Reading a Minibinder Interface One Mutation at a Time

The target is a DUF861 domain-containing protein from Arthrobacter.

Target sequence: MSAVESAGVDSRTNLTAGRGRDIAAVQLDHHPVAPAQNGGGAPTTGVQPLGWLADTELGVWELSAGTMYDVEVDEVFVVTAGRGLLIIEALPELPEQRTELYPGVVVRLSEGMRTTWIITEALRKFYVLPRAPRVTTENPGVES

Starting binder, the first template: QSAAEKARLWARLRALARSFEIPIPEAIRDNRRLSNRELDELRRSVSPERYEQFMEIYDKAMQ

Predicted complex (target, then binder):
């Protein structure tokens, strides 16, 4: 990233060892959630990966006010801004969980959890998740 | 609606992903809903027109 520093902020820059970054200042381009994810209020999300630590991806994610349904992957996050309620649907061996979200709350999510995010103030989180291998196409020779 | 109809929609989604020449998410191979993260990655990987084409079928599969 040799010369990017002098132009406007490039929120896509990975975290540089020894340098801090203000999570609140990370710019996120928002897009509407998919219609099937919209539980009310047509919320939007944005994400900016910030690089890797070993086999994990680090980054910032934000969800605007409204209700979103999601399916999760393995992840840990800390809320850095905003407010809401996270509902995790019951599973055969785990009853429904409800967690209030506000700055400082840390949550661990497991792959396959079905969640409902009820957000009252745009919620920003710093996340850590395992690096998943990219899936390949079913037909050899076809590339992305 | 029916299980057969949904399976056909999922097969169409896999065919679209192949025609876009992008990696097929594991969830699509398994007829499972995509996470918000996976949908965002798809959106960034294709044109807006291709994303909307995919989502038209995907939303039906989610009904």
């Amino acid at each position: 990233m040799s010369a990017v520093e002098s132009a406007g902020v490039d929120s896509r820059t990975n975290l540089t060892a020894g340098r801090g970054r203000d999570i609140a200042a990370v710019q996120l381009d928002h897009h509407p959630v998919a219609p099937a994810q919209n539980g009310g209020g047509a919320p939007t999300t944005g994400v900016q990966p910030l690089g890797w630590l070993a086999d994990t991806e680090l980054g910032v994610w934000e969800l605007s006010a409204g209700t979103m349904y999601d399916v999760e992957v393995d992840e840990v996050f800390v809320v850095t801004a905003g407010r809401g309620l996270l509902i995790i649907e019951a599973l055969p061996e785990l009853p429904e969980q409800r967690t209030e979200l506000y700055p400082g709350v840390v949550v661990r999510l497991s792959e396959g959890m079905r969640t409902t995010w009820i957000i009252t103030e745009a919620l920003r989180k710093f996340y850590v998740l395992p690096r998943a291998p990219r899936v390949t196409t079913e037909n050899p020779g076809v590339e992305s | 609606q029916s299980a057969a109809e949904k399976a056909r929609l999922w097969a169409r989604l896999r065919a679209l992903a192949r025609s876009f020449e992008i990696p097929i998410p594991e969830a699509i191979r398994d007829n499972r809903r995509l996470s918000n993260r996976e949908l965002d990655e798809l959106r960034r990987s294709v044109s807006p027109e291709r994303y909307e084409q995919f989502m038209e079928i995907y939303d039906k599969a989610m009904q």

Every structure, contact and binding outcome here is a computer prediction, not a laboratory measurement.

1. True or false: D to N at position 40 makes the binder a weaker binder of the target.

Result: True, the mutant is predicted to bind less well, and the template stays as it is. Position 40 is in the binder's helix 3, where D40 rests against the target's V47. Asparagine is almost the same size as aspartate but carries no charge, so the lost charge may matter. The contact with V47 doesn't show why, and the model gives no reliable placement for N40.

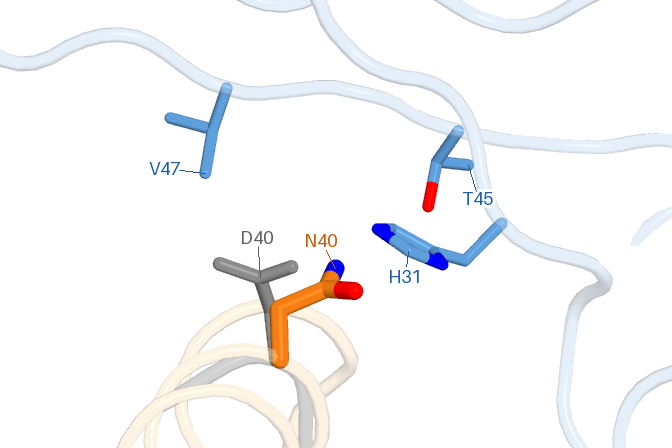
The D to N mutation at position 40, with the old side chain in gray, the new one in orange and the target's H31, T45 and V47 in blue; the mutant is laid onto the earlier pose. Here and below, any dashes link polar atoms that lie close in one sampled model; some don't hold up in repeat predictions, and the text doesn't count them.

2. When comparing with the template, could you kindly tell me if the mutant with R to F at position 44 has improved binding to the target?

Result: No, predicted binding declines steeply, and the mutation is dropped. R44 is on the binder's helix 3, and its side chain hydrogen-bonds to the backbone of the target's V47. Phenylalanine's side chain is a nonpolar ring that cannot make such a bond, which probably accounts for part of the loss. The mutant's own contacts can't be read with confidence.

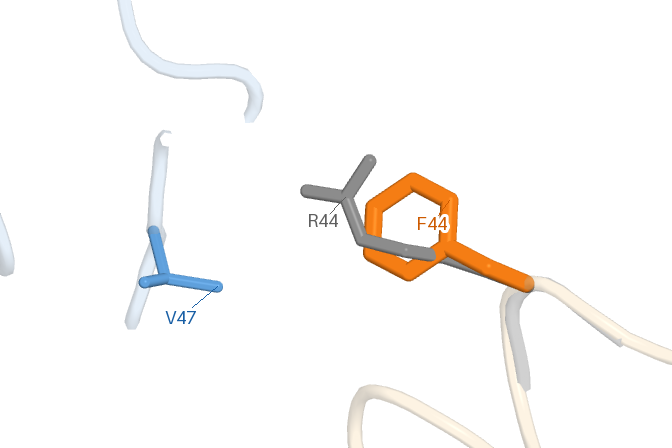
The R to F mutation at position 44 beside the target's V47, with the mutant laid onto the earlier pose.

3. If we swap in D to N at position 59, does the binder hold onto the target any differently?

Result: Yes, it is predicted to hold on better, and N59 joins the template. This residue is on the binder's helix 4, against the target's P35. Both the old and the new side chain pack there, while the binder's pose shifts a little. The two are close in size, so the likely difference is charge: a neutral amide may sit more comfortably than a carboxylate beside a nonpolar proline.

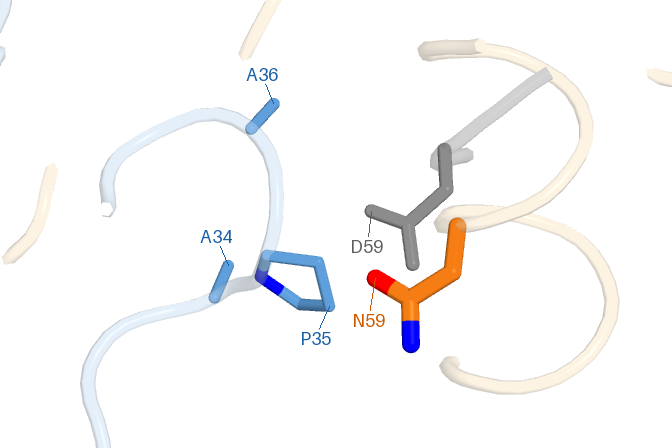
The D to N mutation at position 59, with the target's A34, P35 and A36.

4. Does the triple mutant, with A to Y at position 17, R to P at position 33 and R to H at position 37, reduce the binder's affinity for the target?

Result: No, it is predicted to raise it, and all three mutations enter the template. Y17, on helix 1, has no steady contact with the target, and neither did A17. In the loop before helix 3, R33 packed on the target's V71 but sat near the target's R114, another positive charge. P33 only grazes V71, but it removes that likely repulsion. On helix 3, R37 packed on the target's Y127, and H37 reaches both Y127 and L129. The binder's R44 also settles against the target's P49. The three arrive together, so none can claim the gain.

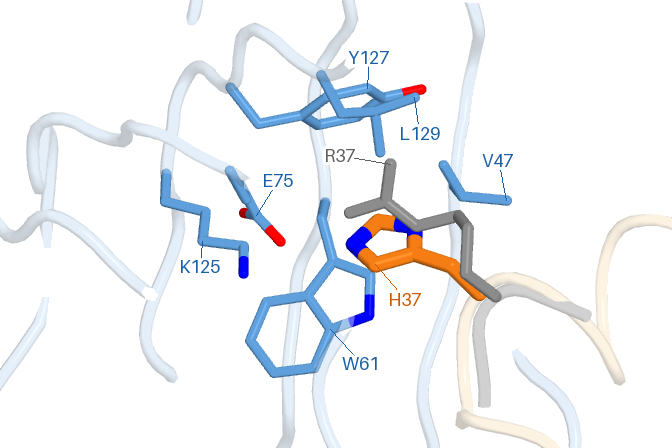
The R to H mutation at position 37, among the target's V47, W61, E75, K125, Y127 and L129.

5. Does P to Q at position 33 leave the binding affinity of the binder intact?

Result: No, predicted affinity drops, and P33 stays in the template. On paper the loop mutant looks busier: Q33 packs on the target's V71 and hydrogen-bonds to the target's R114, where P33 only skims V71. The pose shifts as well. The listed contacts don't explain the loss. One possibility is that proline's rigid ring helps to hold this loop in shape, and glutamine is more flexible.

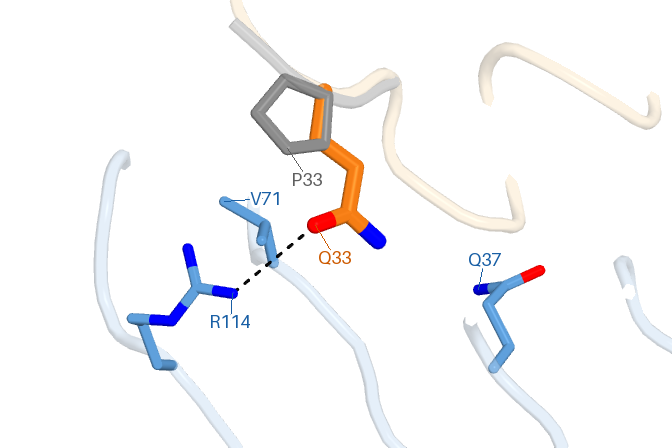
The P to Q mutation at position 33, with the target's Q37, V71 and R114.

6. Does E to Q at position 26 hurt the binder's binding?

Result: No, predicted binding is essentially unchanged, and the template keeps E26. This residue is on the binder's helix 2, close to the target's E111, so two negative charges face each other. Glutamine takes away the binder's charge but makes no steady contact of its own. Removing a repulsion without adding an attraction seems to be worth little here.

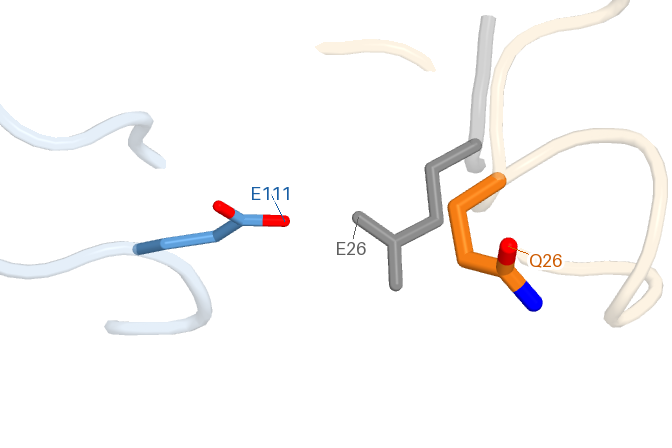
The E to Q mutation at position 26, near the target's E111.

7. True or false: the triple mutant with P to T at position 23, R to K at position 29 and M to Y at position 55 makes the binder a weaker binder of the target.

Result: True, it is predicted to be weaker, and none of the three is kept. T23, in a loop, touches nothing steadily, just like P23. On helix 2, R29 lightly meets the target's E138, while K29 lightly meets S144 instead. On helix 4, Y55 packs more firmly on the target's A34 than M55 does. The binder's E26 also moves out of range of the target's E111. Nothing in these contacts accounts for the decline, and the trial can't say which mutation is responsible.

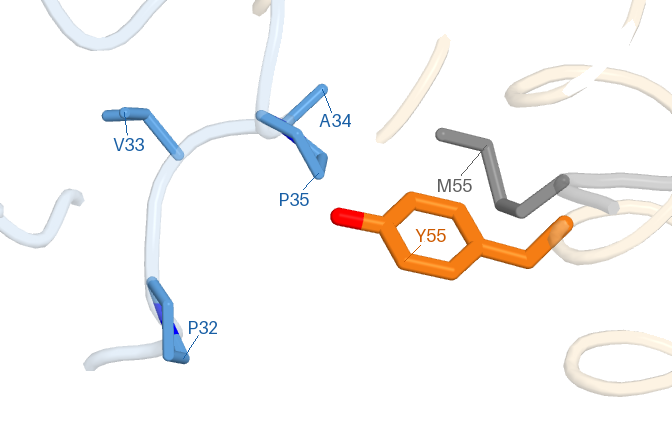
The M to Y mutation at position 55, with the target's P32, V33, A34 and P35.

8. When comparing with the template, could you kindly tell me if the mutant with E to W at position 26, S to D at position 35 and D to A at position 40 has improved binding to the target?

Result: No, predicted binding falls a long way, and the template is unchanged. In the template, E26 on helix 2 sits near the target's E111, S35 in the loop lightly touches the target's Q37, D70, V71 and V73, and D40 on helix 3 packs on V47. The mutant has no dependable pose, so its contacts are unknown. D35 would bring a negative charge close to the target's own D70, a plausible source of repulsion, but the three effects can't be separated.

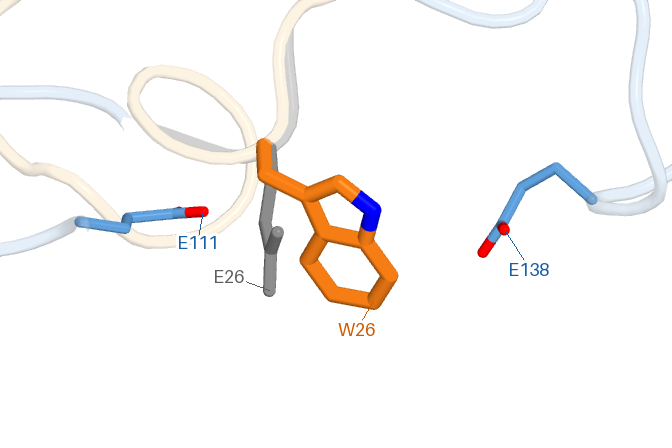
The E to W mutation at position 26, with the target's E111 and E138 and the mutant laid onto the earlier pose.

9. If we swap in R to H at position 43, does the binder hold onto the target any differently?

Result: Yes, it is predicted to lose some of its hold, and R43 remains. On helix 3, R43 both packs on and hydrogen-bonds to the target's H31. H43 keeps the packing but not the bond. As the pose shifts, the binder's D40 picks up a hydrogen bond to H31 and its R44 packs on the target's V47, yet these gains don't make up the difference. Arginine's longer, charged side chain probably serves this spot better.

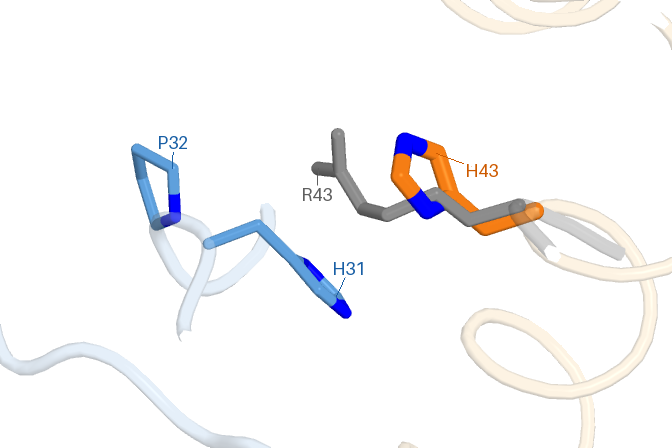
The R to H mutation at position 43, with the target's H31 and P32.

10. Does E to R at position 26 reduce the binder's affinity for the target?

Result: No, it is predicted to raise it, and R26 becomes part of the template. E26 set a negative charge near the target's negative E111. R26, at the same place on helix 2, forms a salt bridge with E111 instead. The binder's E38 also comes to pack on the target's V73. This is a single mutation, so the gain belongs to it, and turning a repulsion into an attraction is the likely reason.

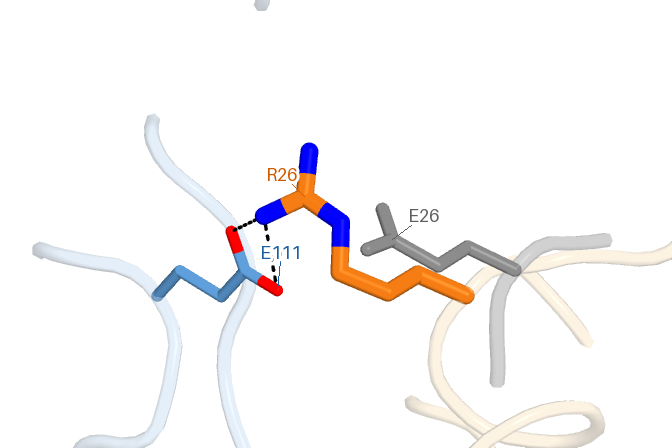
The E to R mutation at position 26, facing the target's E111.

11. Does E to Q at position 38 leave the binding affinity of the binder intact?

Result: Yes, predicted affinity stays about where it was, and the template keeps E38. On helix 3, both the glutamate and the glutamine pack on the target's V73. The two side chains are alike in length and differ mainly in charge, so the charge at this position appears to matter little.

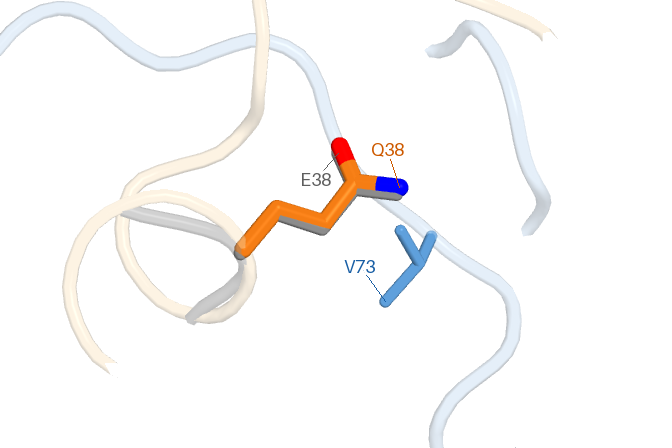
The E to Q mutation at position 38, against the target's V73.

12. Does the triple mutant with I to V at position 22, P to R at position 33 and M to L at position 62 hurt the binder's binding?

Result: Yes, it is predicted to hurt binding badly, and all three mutations are discarded. V22, in a loop, has no steady contact, as was true of I22. R33 still packs on the target's V71 but again puts a positive charge near the target's R114, which is a likely cost. On helix 4, M62 packs on the target's A36, while L62 only just reaches it. How the loss divides among the three is unknown.

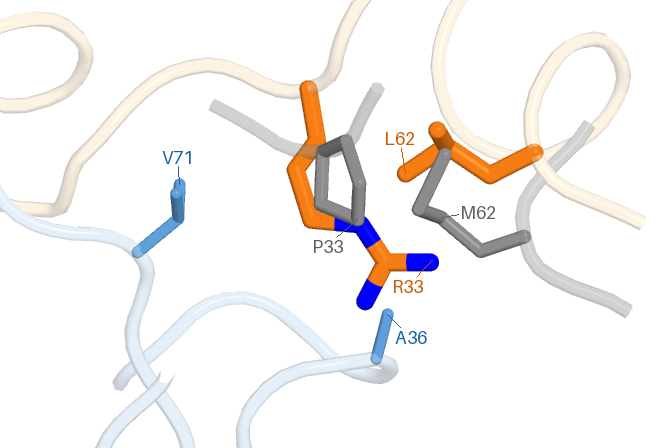
The P to R mutation at position 33 and the M to L mutation at position 62, with the target's A36 and V71.

13. True or false: the triple mutant with H to W at position 37, E to L at position 38 and N to F at position 59 makes the binder a weaker binder of the target.

Result: True, and the predicted loss is large, so the template stands. In the template, H37 packs on the target's W61, Y127 and L129 and hydrogen-bonds to K125, E38 packs on V73, and N59 packs on P35. The mutant docks in a different pose. W37 now packs on the target's I88, L91, L94, S110, G112 and M113 and hydrogen-bonds to the backbone of E89, L38 packs on E111 and G112, and F59 touches nothing steadily. The larger, more nonpolar side chains may favor this other surface, though no one mutation can be singled out.

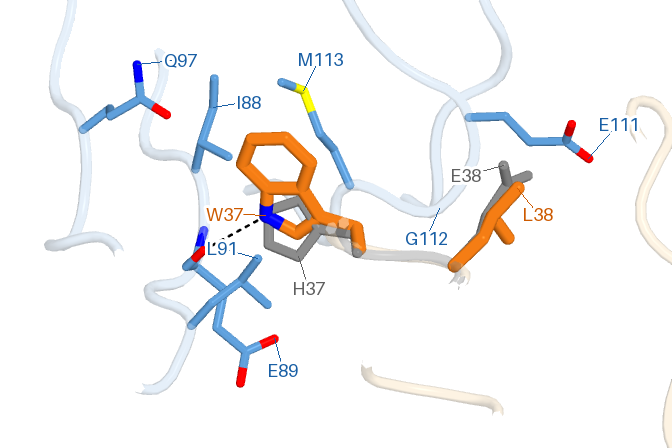
The H to W mutation at position 37 and the E to L mutation at position 38, with the target's I88, E89, L91, Q97, E111, G112 and M113 and the old binder laid onto the new pose.

14. When comparing with the template, could you kindly tell me if the mutant with H to L at position 37, L to E at position 39 and N to F at position 59 has improved binding to the target?

Result: No, predicted binding is much poorer, and nothing is carried forward. H37 loses its place among the target's W61, Y127, L129 and K125, and leucine's side chain cannot form the hydrogen bond that H37 makes to K125. L39, also on helix 3, only grazes the target's A34 and Q37, and N59 on helix 4 packs on P35. The mutant's pose is too uncertain to show what replaces these contacts, and the blame stays shared.

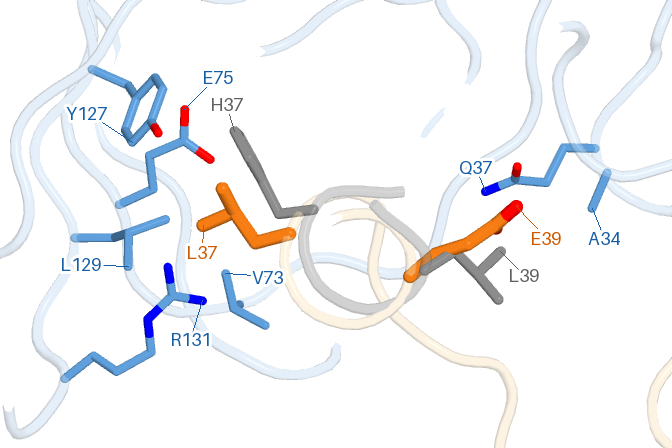
The H to L mutation at position 37 and the L to E mutation at position 39, with the target's A34, Q37, V73, E75, Y127, L129 and R131 and the mutant laid onto the earlier pose.

15. If we swap in R to N at position 43, does the binder hold onto the target any differently?

Result: Yes, it is predicted to lose much of its hold, and R43 stays. In the current template, R43 on helix 3 packs on the target's H31. N43 hardly reaches it, the pose shifts, and the binder's H37 lets go of the target's W61. Asparagine is much shorter than arginine and has no charge, so it probably can't cover H31.

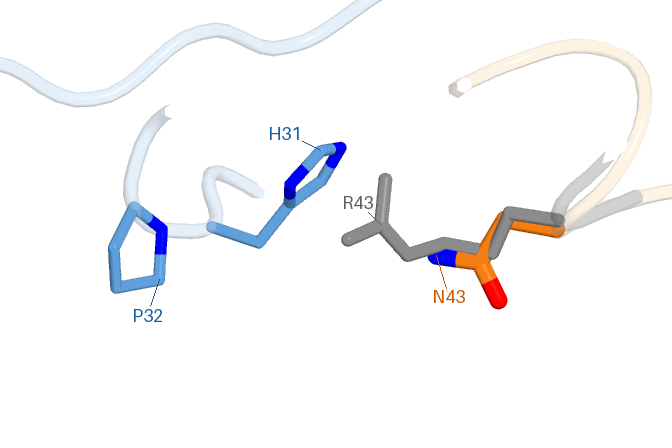
The R to N mutation at position 43, with the target's H31 and P32.

16. Does S to F at position 45 reduce the binder's affinity for the target?

Result: Yes, it is predicted to reduce it, and S45 is retained. At this point on helix 3, S45 hydrogen-bonds to the target's R134. F45 packs on R134 instead, and with the shift in pose the binder's H37 loses its packing on the target's W61 and Y127. A bulky ring in place of a small polar side chain may be what disturbs the fit.

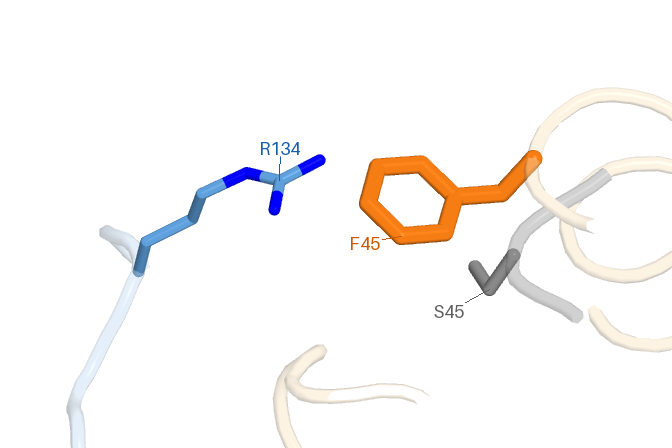
The S to F mutation at position 45, beside the target's R134.

17. Does L to Y at position 39 leave the binding affinity of the binder intact?

Result: No, predicted affinity drops sharply, and L39 is kept. L39, on helix 3, lightly touches the target's A34 and Q37, and Y39 packs on both. The binder's N36 also packs on the target's W61, and its H37 hydrogen-bonds to E75. Against that, the binder's M62 loses its packing on the target's A36. That single loss hardly explains so large a drop, though tyrosine's extra bulk may strain the fit.

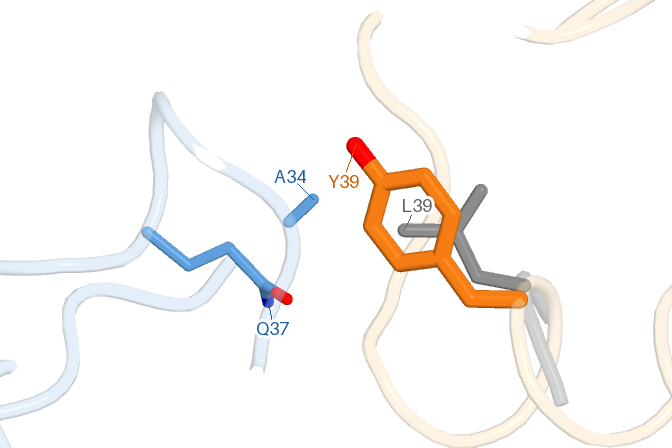
The L to Y mutation at position 39, with the target's A34 and Q37.

18. Does the triple mutant with R to E at position 26, E to D at position 38 and E to S at position 41 hurt the binder's binding?

Result: Yes, it is predicted to hurt binding, and the template is left alone. R26 on helix 2 gives up its salt bridge with the target's E111. On helix 3, D38 loses the packing on V73, and S41 loses the salt bridge that E41 makes with the target's R131 and R134. The binder's N36 also leaves M68, and its H37 leaves W61 and Y127. Losing opposite-charge pairs probably contributes, but the trial doesn't show how much each mutation costs.

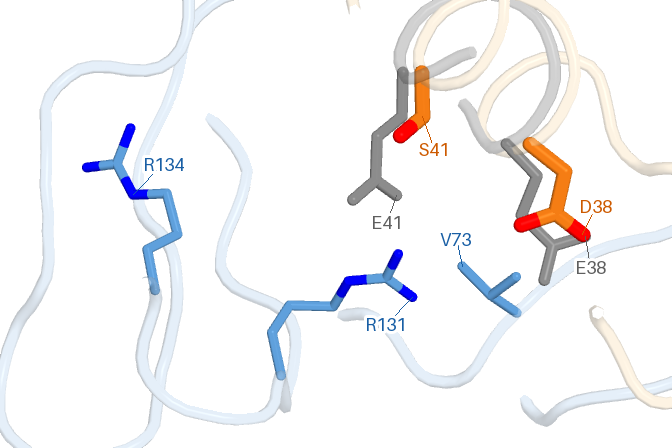
The E to S mutation at position 41 and the E to D mutation at position 38, with the target's V73, R131 and R134.

19. True or false: R to K at position 44 makes the binder a weaker binder of the target.

Result: True, it is predicted to be weaker, and R44 keeps its place. In the current template, R44 on helix 3 packs on the target's P49. K44 gives that up and hydrogen-bonds to the backbone of the target's V47. Both residues are positively charged, so charge alone isn't enough here, and arginine's larger end group may cover the proline better.

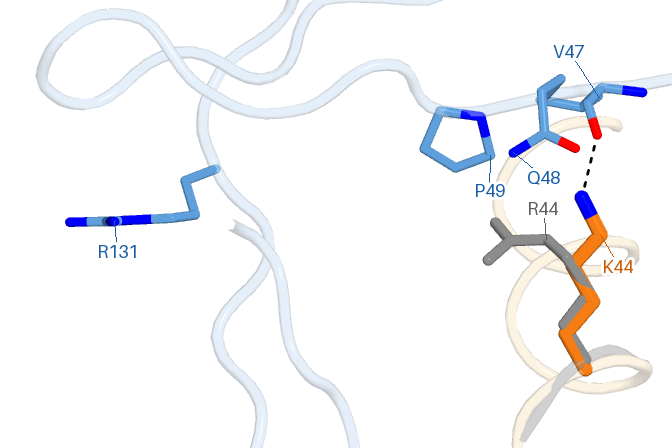
The R to K mutation at position 44, with the target's V47, Q48, P49 and R131.

The last template is the best design overall, predicted to bind far better than the starting binder. It carries Y17, R26, P33, H37 and N59.

Final binder: QSAAEKARLWARLRALYRSFEIPIPRAIRDNRPLSNHELDELRRSVSPERYEQFMEIYNKAMQ

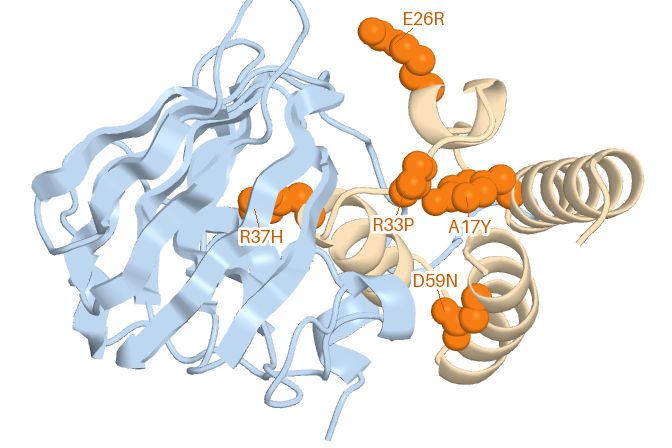
The whole final complex, with the target in pale blue, the binder in pale orange and the side chains that differ from the start as orange spheres.

What this target wants from a binder

The predictions favor a binder whose helix 3 carries most of the interface, with helices 2 and 4 and one loop in support.

On helix 2, position 26 calls for a positive side chain to pair with the target's E111. Neutral glutamine gains nothing over glutamate there, while arginine does.

In the loop, proline at position 33 is the safest choice. Glutamine alone is worse despite its extra contacts, and arginine, tried again alongside other mutations, comes with a large loss.

On helix 3, arginine is favored at position 43, over the target's H31, and at position 44, near V47 and P49. Aspartate is favored at position 40, although the contacts don't say why. Position 45 prefers a small polar serine to phenylalanine, and position 39 prefers leucine to tyrosine. Position 38 tolerates either glutamate or glutamine. Histidine at position 37 suits the pocket of W61, K125, Y127 and L129, and glutamate at position 41 pairs with R131 and R134, but both were changed only in combination, so those preferences are less certain. N36 was never changed, yet its hydrogen bonds to T45 and W61 make it a sensible residue to keep.

On helix 4, asparagine beats aspartate at position 59, beside P35. Phenylalanine there appears only in poor combinations. Methionine at position 62 packs on A36, and its one replacement, leucine, was also tested only in company.

What to avoid is a charge facing its like, bulky rings where the fit is already close, and short side chains where arginine has to reach. A longer list of contacts is no guarantee either: several mutants gain contacts and are still predicted to bind less well.